# A minibinder on the surface of methyltransferase D

The binder covered a mixed surface on ribosomal RNA small subunit methyltransferase D from Pseudomonas: a hydrophobic patch formed by helices, an acidic site where a loop and a strand came together, and a polar rim that included the N-terminus. The binder had 94 residues and faced this surface with its second and fourth helices. All structures and effects on binding described here were computed, not measured.

Target sequence: MFNWLAPYIAGARVLDVFTGSGALFFEALSRGASMGLALDSNAAAIASLRQNLNALNCTSGQVAQTDALRHLETATASPFDLVFLDPPFHQGLLASACTLLETQGWLAETAWIYTESETPPSTTGLPGSWRLHREKKAGQVYYALWQRG

Starting binder, the first lead: SSAYRAFFRRRLREAEAAIRRRDVERLFDVLDQIMENLDENGGDEAFISEQIRALKRLKKLAAPRLKAIVFATILRLQRARDRVRAARRASGER

Folding the sequences together gives this model.
Amino acid sequence: MFNWLAPYIAGARVLDVFTGSGALFFEALSRGASMGLALDSNAAAIASLRQNLNALNCTSGQVAQTDALRHLETATASPFDLVFLDPPFHQGLLASACTLLETQGWLAETAWIYTESETPPSTTGLPGSWRLHREKKAGQVYYALWQRG
Amino acid sequence: SSAYRAFFRRRLREAEAAIRRRDVERLFDVLDQIMENLDENGGDEAFISEQIRALKRLKKLAAPRLKAIVFATILRLQRARDRVRAARRASGER
């Protein structure tokens, strides 16, 4: 639910780890994020994102074609205020992404993490500094907003 | 089903009015109501496709800032439609 996030978007540095079509990325940019970075390994997805940024004359969004976990592990990090985690389901990627975000310098001192998953949100296996702020189930998808700091 | 289509048509008129007035905050509120209605009603693929087509027409009327807002909602609807398609594939194959 983007109304959960609306208070935290304006001026925020936003990271969309598994962007796909960029739905969350473009929503954040449209609501006044100061910048956004969107990651996806699929070349066609990246090409589409770049076309859409250009068509909107959006200069605050950046995209990178990369494997998300490799990027989080090896790239030079900067802190983000808001992170979207919508990994492909059933591949065990969520816990690894959360660990890398916390340990590799991708999160500001106070940060918000939005997750979508096929299983109920659980603090087991997540960084201890994260607190569940909001949760919802719709269809087969569990939505959660976590606060760090 | 006819109730949530009537709800959508009313919200669509309100979104158009907000676009013509360049009322950014109102446009966000109306589009959020459209997405909340979809969540509550489970949404079917045909209705989601109808909403996408309607919002694409609405986007053509919008000044550049408001085009970006409508575009983001179109992407959210497309994502919702993809999830409906995937769920049907998973259950319909049995």
């Amino acid at each position: 639910m983007f109304n959960w996030l609306a208070p935290y978007i304006a001026g925020a540095r936003v990271l969309d780890v598994f962007t796909g079509s960029g739905a969350l990325f473009f929503e954040a940019l449209s609501r006044g994020a100061s910048m956004g970075l969107a990651l996806d390994s699929n070349a066609a997805a990246i090409a589409s994102l770049r076309q859409n940024l250009n068509a909107l004359n959006c200069t605050s969004g950046q995209v990178a074609q990369t494997d998300a976990l490799r990027h989080l592990e090896t790239a030079t990090a900067s802190p983000f205020d808001l992170v979207f985690l919508d990994p492909p389901f059933h591949q065990g990627l969520l816990a690894s992404a959360c660990t890398l975000l916390e340990t590799q310098g991708w999160l500001a001192e106070t940060a918000w993490i939005y997750t979508e998953s096929e299983t109920p949100p659980s603090t087991t296996g997540l960084p201890g500094s994260w607190r569940l702020h909001r949760e919802k189930k719709a269809g087969q998808v569990y939505y959660a907003l976590w606060q760090r700091g | 089903s006819s109730a949530y289509r009537a709800f959508f048509r009313r919200r669509l008129r309100e979104a158009e009015a907000a676009i013509r007035r360049r009322d950014v905050e109102r446009l966000f509120d109306v589009l959020d109501q459209i997405m909340e209605n979809l969540d509550e009603n489970g949404g079917d693929e045909a209705f989601i496709s109808e909403q996408i087509r309607a919002l694409k027409r609405l986007k053509k009327l919008a000044a550049p800032r408001l085009k970006a807002i409508v575009f983001a909602t179109i992407l959210r609807l497309q994502r919702a439609r993809d999830r409906v398609r995937a769920a049907r594939r998973a259950s319909g194959e049995r």

## The rim and the hydrophobic patch

F28->E in the binder was predicted to weaken binding to the target greatly. On helix 2, F28 lay against the target's R31, and glutamate kept that contact without forming a salt bridge. A flat ring may have suited this arginine better than an unpaired negative charge did.

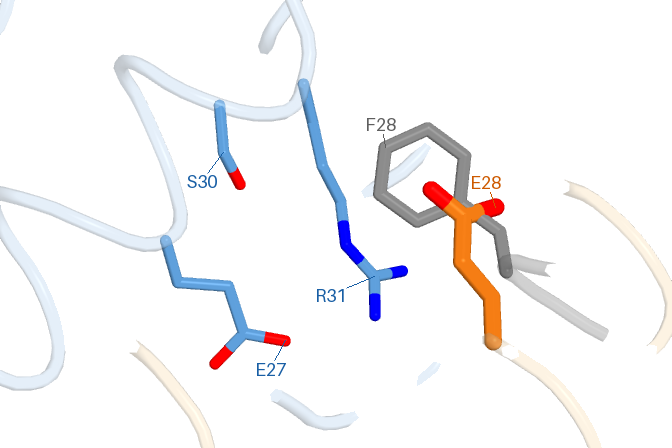
F28->E beside target E27, S30 and R31, with the old side chain gray, the new one orange and the target's residues blue. Throughout, dashed lines are the polar contacts of just the one model drawn; only those that persist from model to model count as bonds in the text.

Predicted affinity for F71->Y was badly compromised. Both rings reached from helix 4 to the target's F26, N52 and L56. Tyrosine added a hydrogen bond to N52, and the binder's R65 gained one to the backbone of target S30. These contacts did not explain the loss, although partly burying a hydroxyl can be costly.

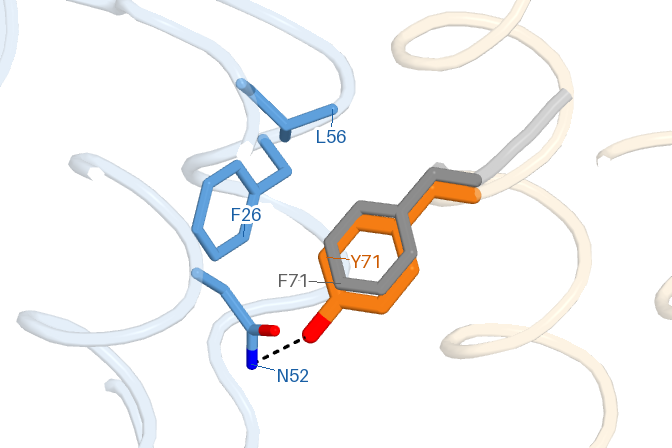
F71->Y with target F26, N52 and L56.

F71->V seemed to diminish modelled affinity sharply. The short, branched valine still met the target's L56 but no longer reached F26 or N52, probably leaving the patch underfilled. The starting design remained the current lead.

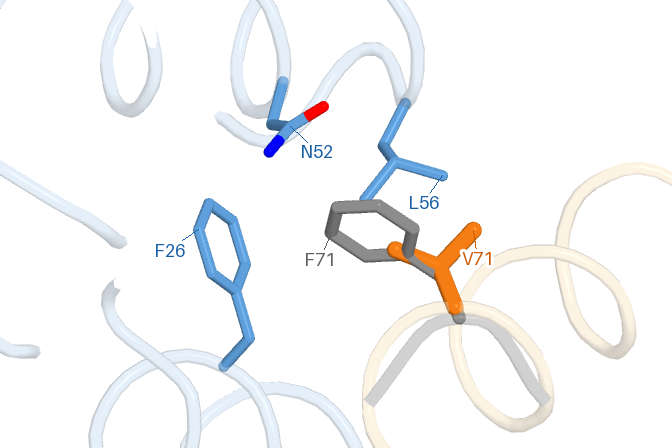
F71->V with target F26, N52 and L56.

A68->F was predicted to strengthen binding, and this design became the current lead. One helical turn from the binder's F71, alanine had touched only the target's L56. Phenylalanine kept that contact and extended to F26, L29, S30 and C58, while the binder's R76 settled against target E27. The ring probably covered nonpolar surface that a methyl group had left open.

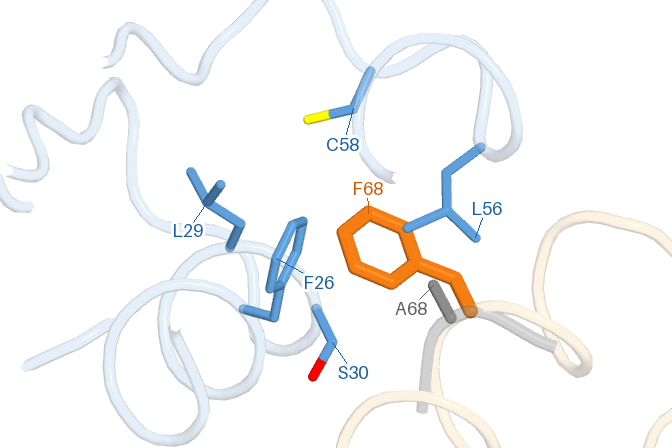
A68->F with target F26, L29, S30, L56 and C58.

## Charged contacts and their neighbours

For F28->V with R76->E, computed affinity was severely compromised. Valine only grazed the target's R31. On helix 4, R76 had rested against target F2 and formed a salt bridge with E27, whereas glutamate touched only A23. Placing an acid near E27 was a plausible cause, but the effects of the two mutations could not be separated.

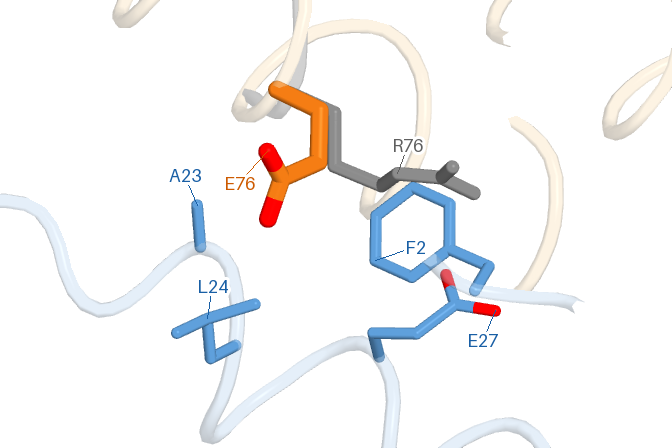
R76->E with target F2, A23, L24 and E27.

D39->E seemed to leave predicted affinity intact and was not kept. In the current lead, this helix 2 aspartate made only glancing contact with the target's M1 and K136. The longer glutamate lay against M1, apparently too small a gain to matter.

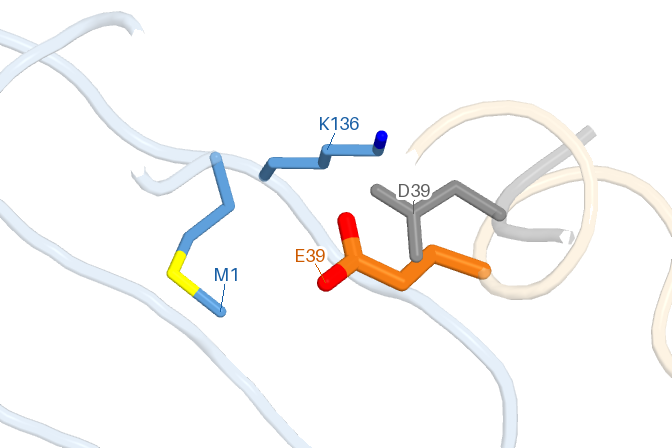
D39->E with target M1 and K136.

Together, R65->Y and R79->Q were predicted to weaken binding greatly. Both sat on helix 4. Tyrosine lost the hydrogen bond to the backbone of target S30 and found no lasting partner. R79 had touched the target's A23 and L24 and formed salt bridges with D86 and E116, but glutamine offered just a hydrogen bond to D86. A neutral amide probably served that acidic pair poorly, though either mutation could have contributed.

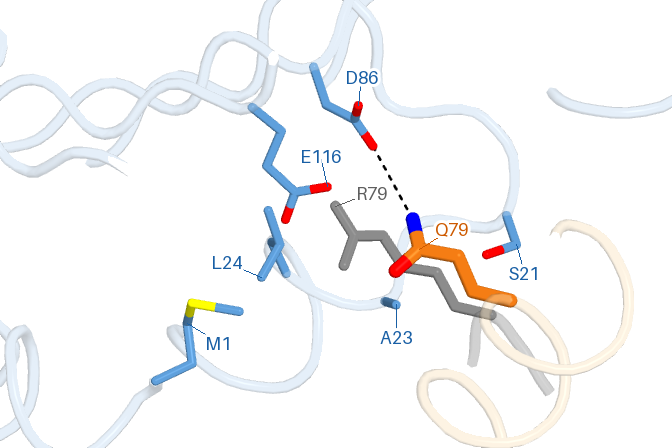
R79->Q with target A23, L24, D86 and E116.

Expected affinity for A72->I with R83->E was heavily compromised. The binder could not be placed reliably, so only the old contacts offered clues. On helix 4, A72 had fitted against the target's F26 and E27, and R83 had paired with target D86 and E116. Isoleucine may have crowded a tight space, and glutamate may have been repelled by the acids.

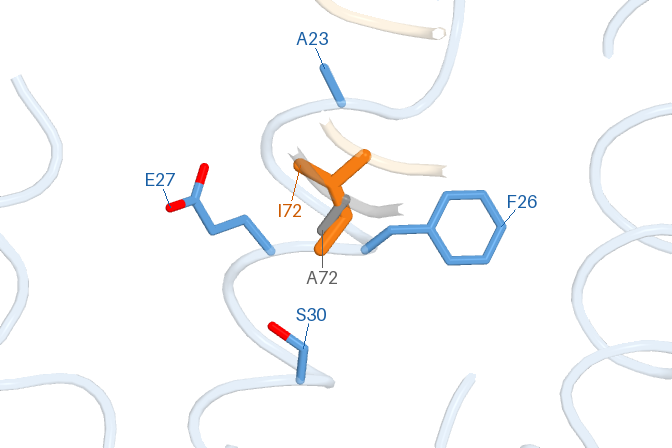
A72->I with target A23, F26, E27 and S30.

L31->F with R79->K seemed to enhance predicted affinity, and both mutations joined F68 in the current lead. Binder position 31, on helix 2, had no stable target contact before or after. Lysine gave up the target's L24 but kept the contact with A23 and the salt bridges to D86 and E116. Elsewhere, the binder's D39 gained a hydrogen bond to the backbone of target M1, and the binder's R83 exchanged a hydrogen bond to target Y143 for contact with F89. The shorter cation or altered packing within the binder may have adjusted the fit, but neither mutation was tried alone.

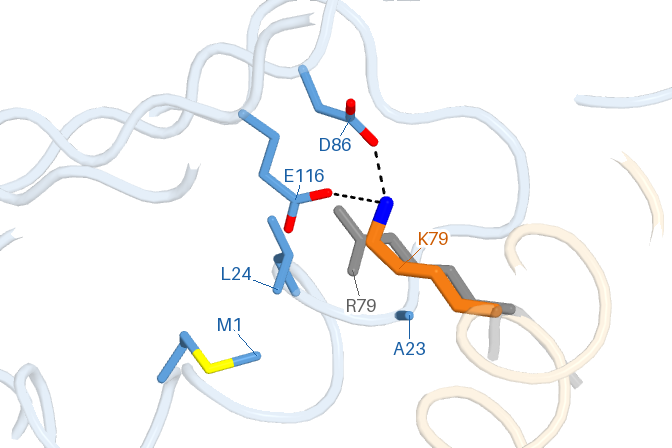
R79->K with target A23, L24, D86 and E116.

D32->N with L75->F was computed to weaken binding greatly, and no trustworthy bound arrangement emerged. On helix 2, D32 had touched the target's N3 and formed a salt bridge with its R31, which neutral asparagine could not preserve. On helix 4, L75 had nestled against target A23 and F26, where a rigid ring may have been too bulky. Either change could have caused the loss.

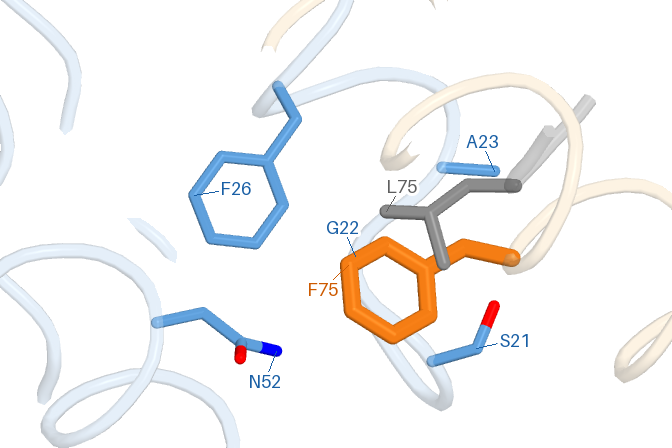
L75->F with target S21, G22, A23, F26 and N52.

## Along helices 1 and 2

Predicted affinity for F28->H was essentially unaltered, and the current lead kept phenylalanine. Histidine lay against the target's R31 and also reached S30. Meanwhile, the binder's D39 traded its hydrogen bond to target M1 for a salt bridge with K136 and contact with A138. Set beside the glutamate result, this suggested that a ring at position 28 mattered more than strict hydrophobicity.

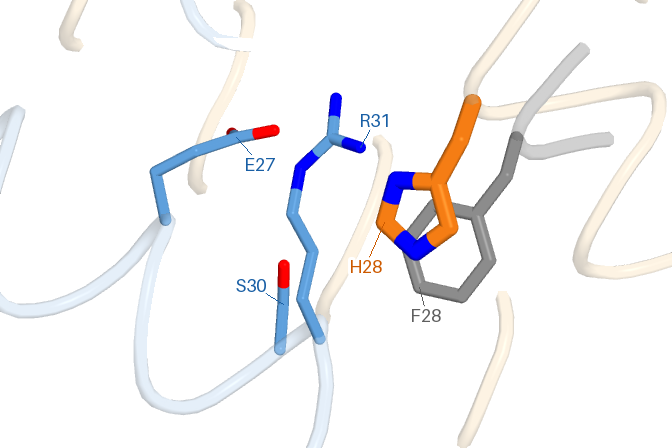
F28->H with target E27, S30 and R31.

A6->R seemed to leave modelled affinity intact and was not carried forward. Neither side chain made lasting contact with the target from helix 1, so the added charge probably had nothing there to act on.

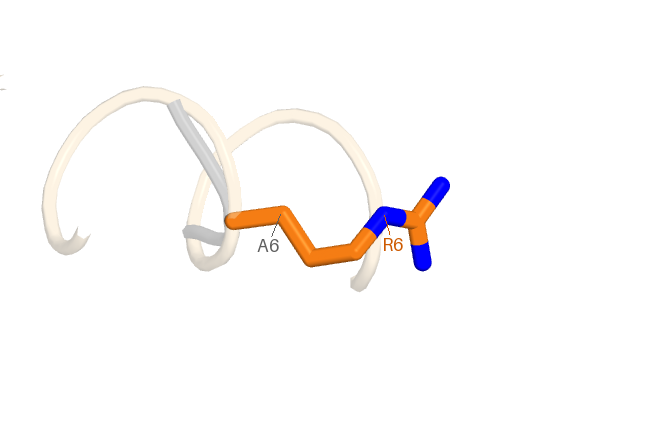
A6->R, with no target residue close enough to be drawn.

E36->D with E40->D was predicted to leave binding about as it was. On helix 2, E36 had made a hydrogen bond to the target's N3, and E40 a salt bridge with its K136. The aspartates, each a carbon shorter, only brushed those partners, which suggested that these rim contacts contributed little. The current lead kept both glutamates.

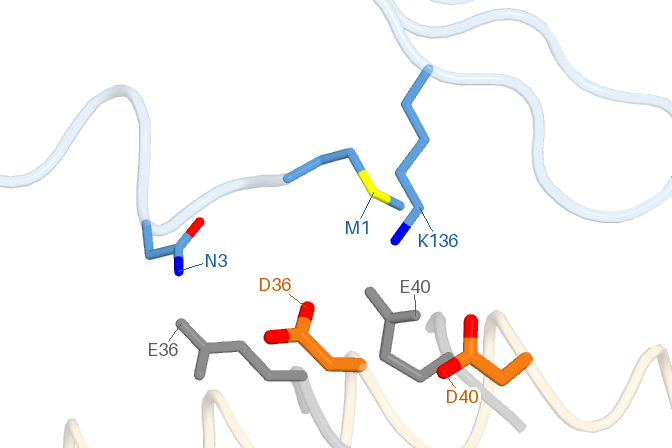
E36->D and E40->D with target M1, N3 and K136.

Computed affinity for I34->Q was about the same, and isoleucine stayed. This helix 2 position did not engage the target steadily with either side chain. The result said little about how a polar residue there would affect the binder's own stability.

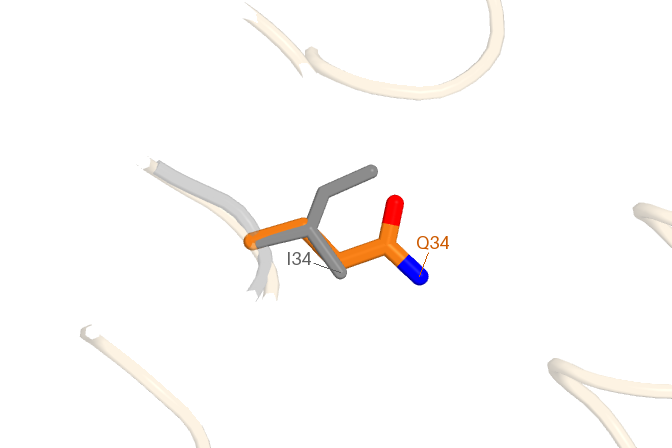
I34->Q, with no target residue near enough to be shown.

## Helix 4 and the target's N-terminal rim

R65->G with L75->K seemed to diminish predicted affinity. Glycine lost the hydrogen bond to the backbone of target S30. Lysine kept leucine's contacts with target A23 and F26 and added S21, but formed no salt bridge. The binder's D39 also lost its hydrogen bond to target M1, and its A72 lost contact with target E27. An unpaired charge beside the hydrophobic patch, a helix loosened by glycine, or both could have been responsible.

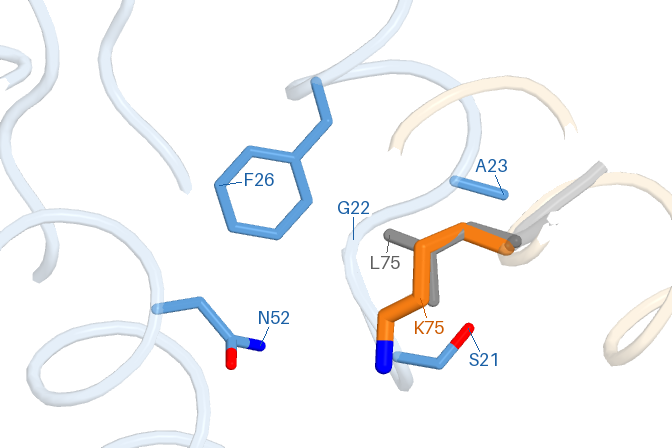
L75->K with target S21, G22, A23, F26 and N52.

E36->D alone was expected to leave binding much as it was, and it was not adopted. Aspartate gave up the hydrogen bond to the target's N3 and only skimmed M1, N3 and K136. The binder's D39 shifted from target M1 to a salt bridge with K136, so one rim contact may have substituted for another.

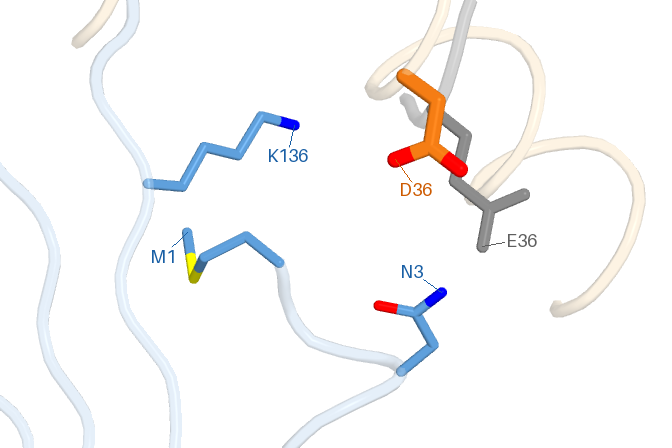
E36->D with target M1, N3 and K136.

## The whole interface

The best design carried A68->F, L31->F and R79->K. It was predicted to bind far better than the starting design, and its interface was modelled with confidence.

Final binder: SSAYRAFFRRRLREAEAAIRRRDVERLFDVFDQIMENLDENGGDEAFISEQIRALKRLKKLAAPRLKFIVFATILRLQKARDRVRAARRASGER

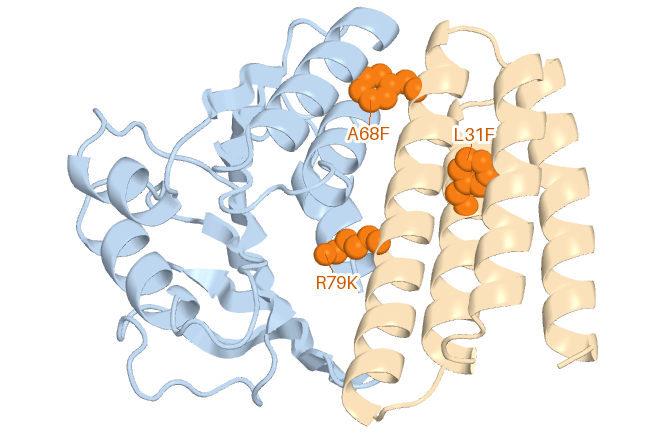
The final complex, with the target pale blue, the binder pale orange and the side chains changed by L31->F, A68->F and R79->K as orange spheres.

The predictions favored a nonpolar face on helix 4 over the target's A23, F26, L29 and L56. The clearest evidence was for phenylalanine at binder positions 68 and 71, with both tyrosine and valine disfavored at 71. Alanine at 72 and leucine at 75 also looked worth keeping, though their bulkier or charged replacements were tried only alongside other mutations.

Paired mutations likewise pointed to positive side chains further along that helix: arginine at 76 for the target's E27, and lysine or arginine at 79 with arginine at 83 for its D86 and E116. Every design that neutralized or reversed one of these charges fared far worse. Designs lacking the binder's R65 or D32 also lost ground, again with a second mutation present.

On helix 2, the predictions favored a ring at position 28 against the target's R31, while the acids at binder positions 36, 39 and 40 tolerated changes in length. The changes to avoid were those that placed an acid at 28, underfilled or crowded the hydrophobic patch, or took positive charge away from the target's acidic residues.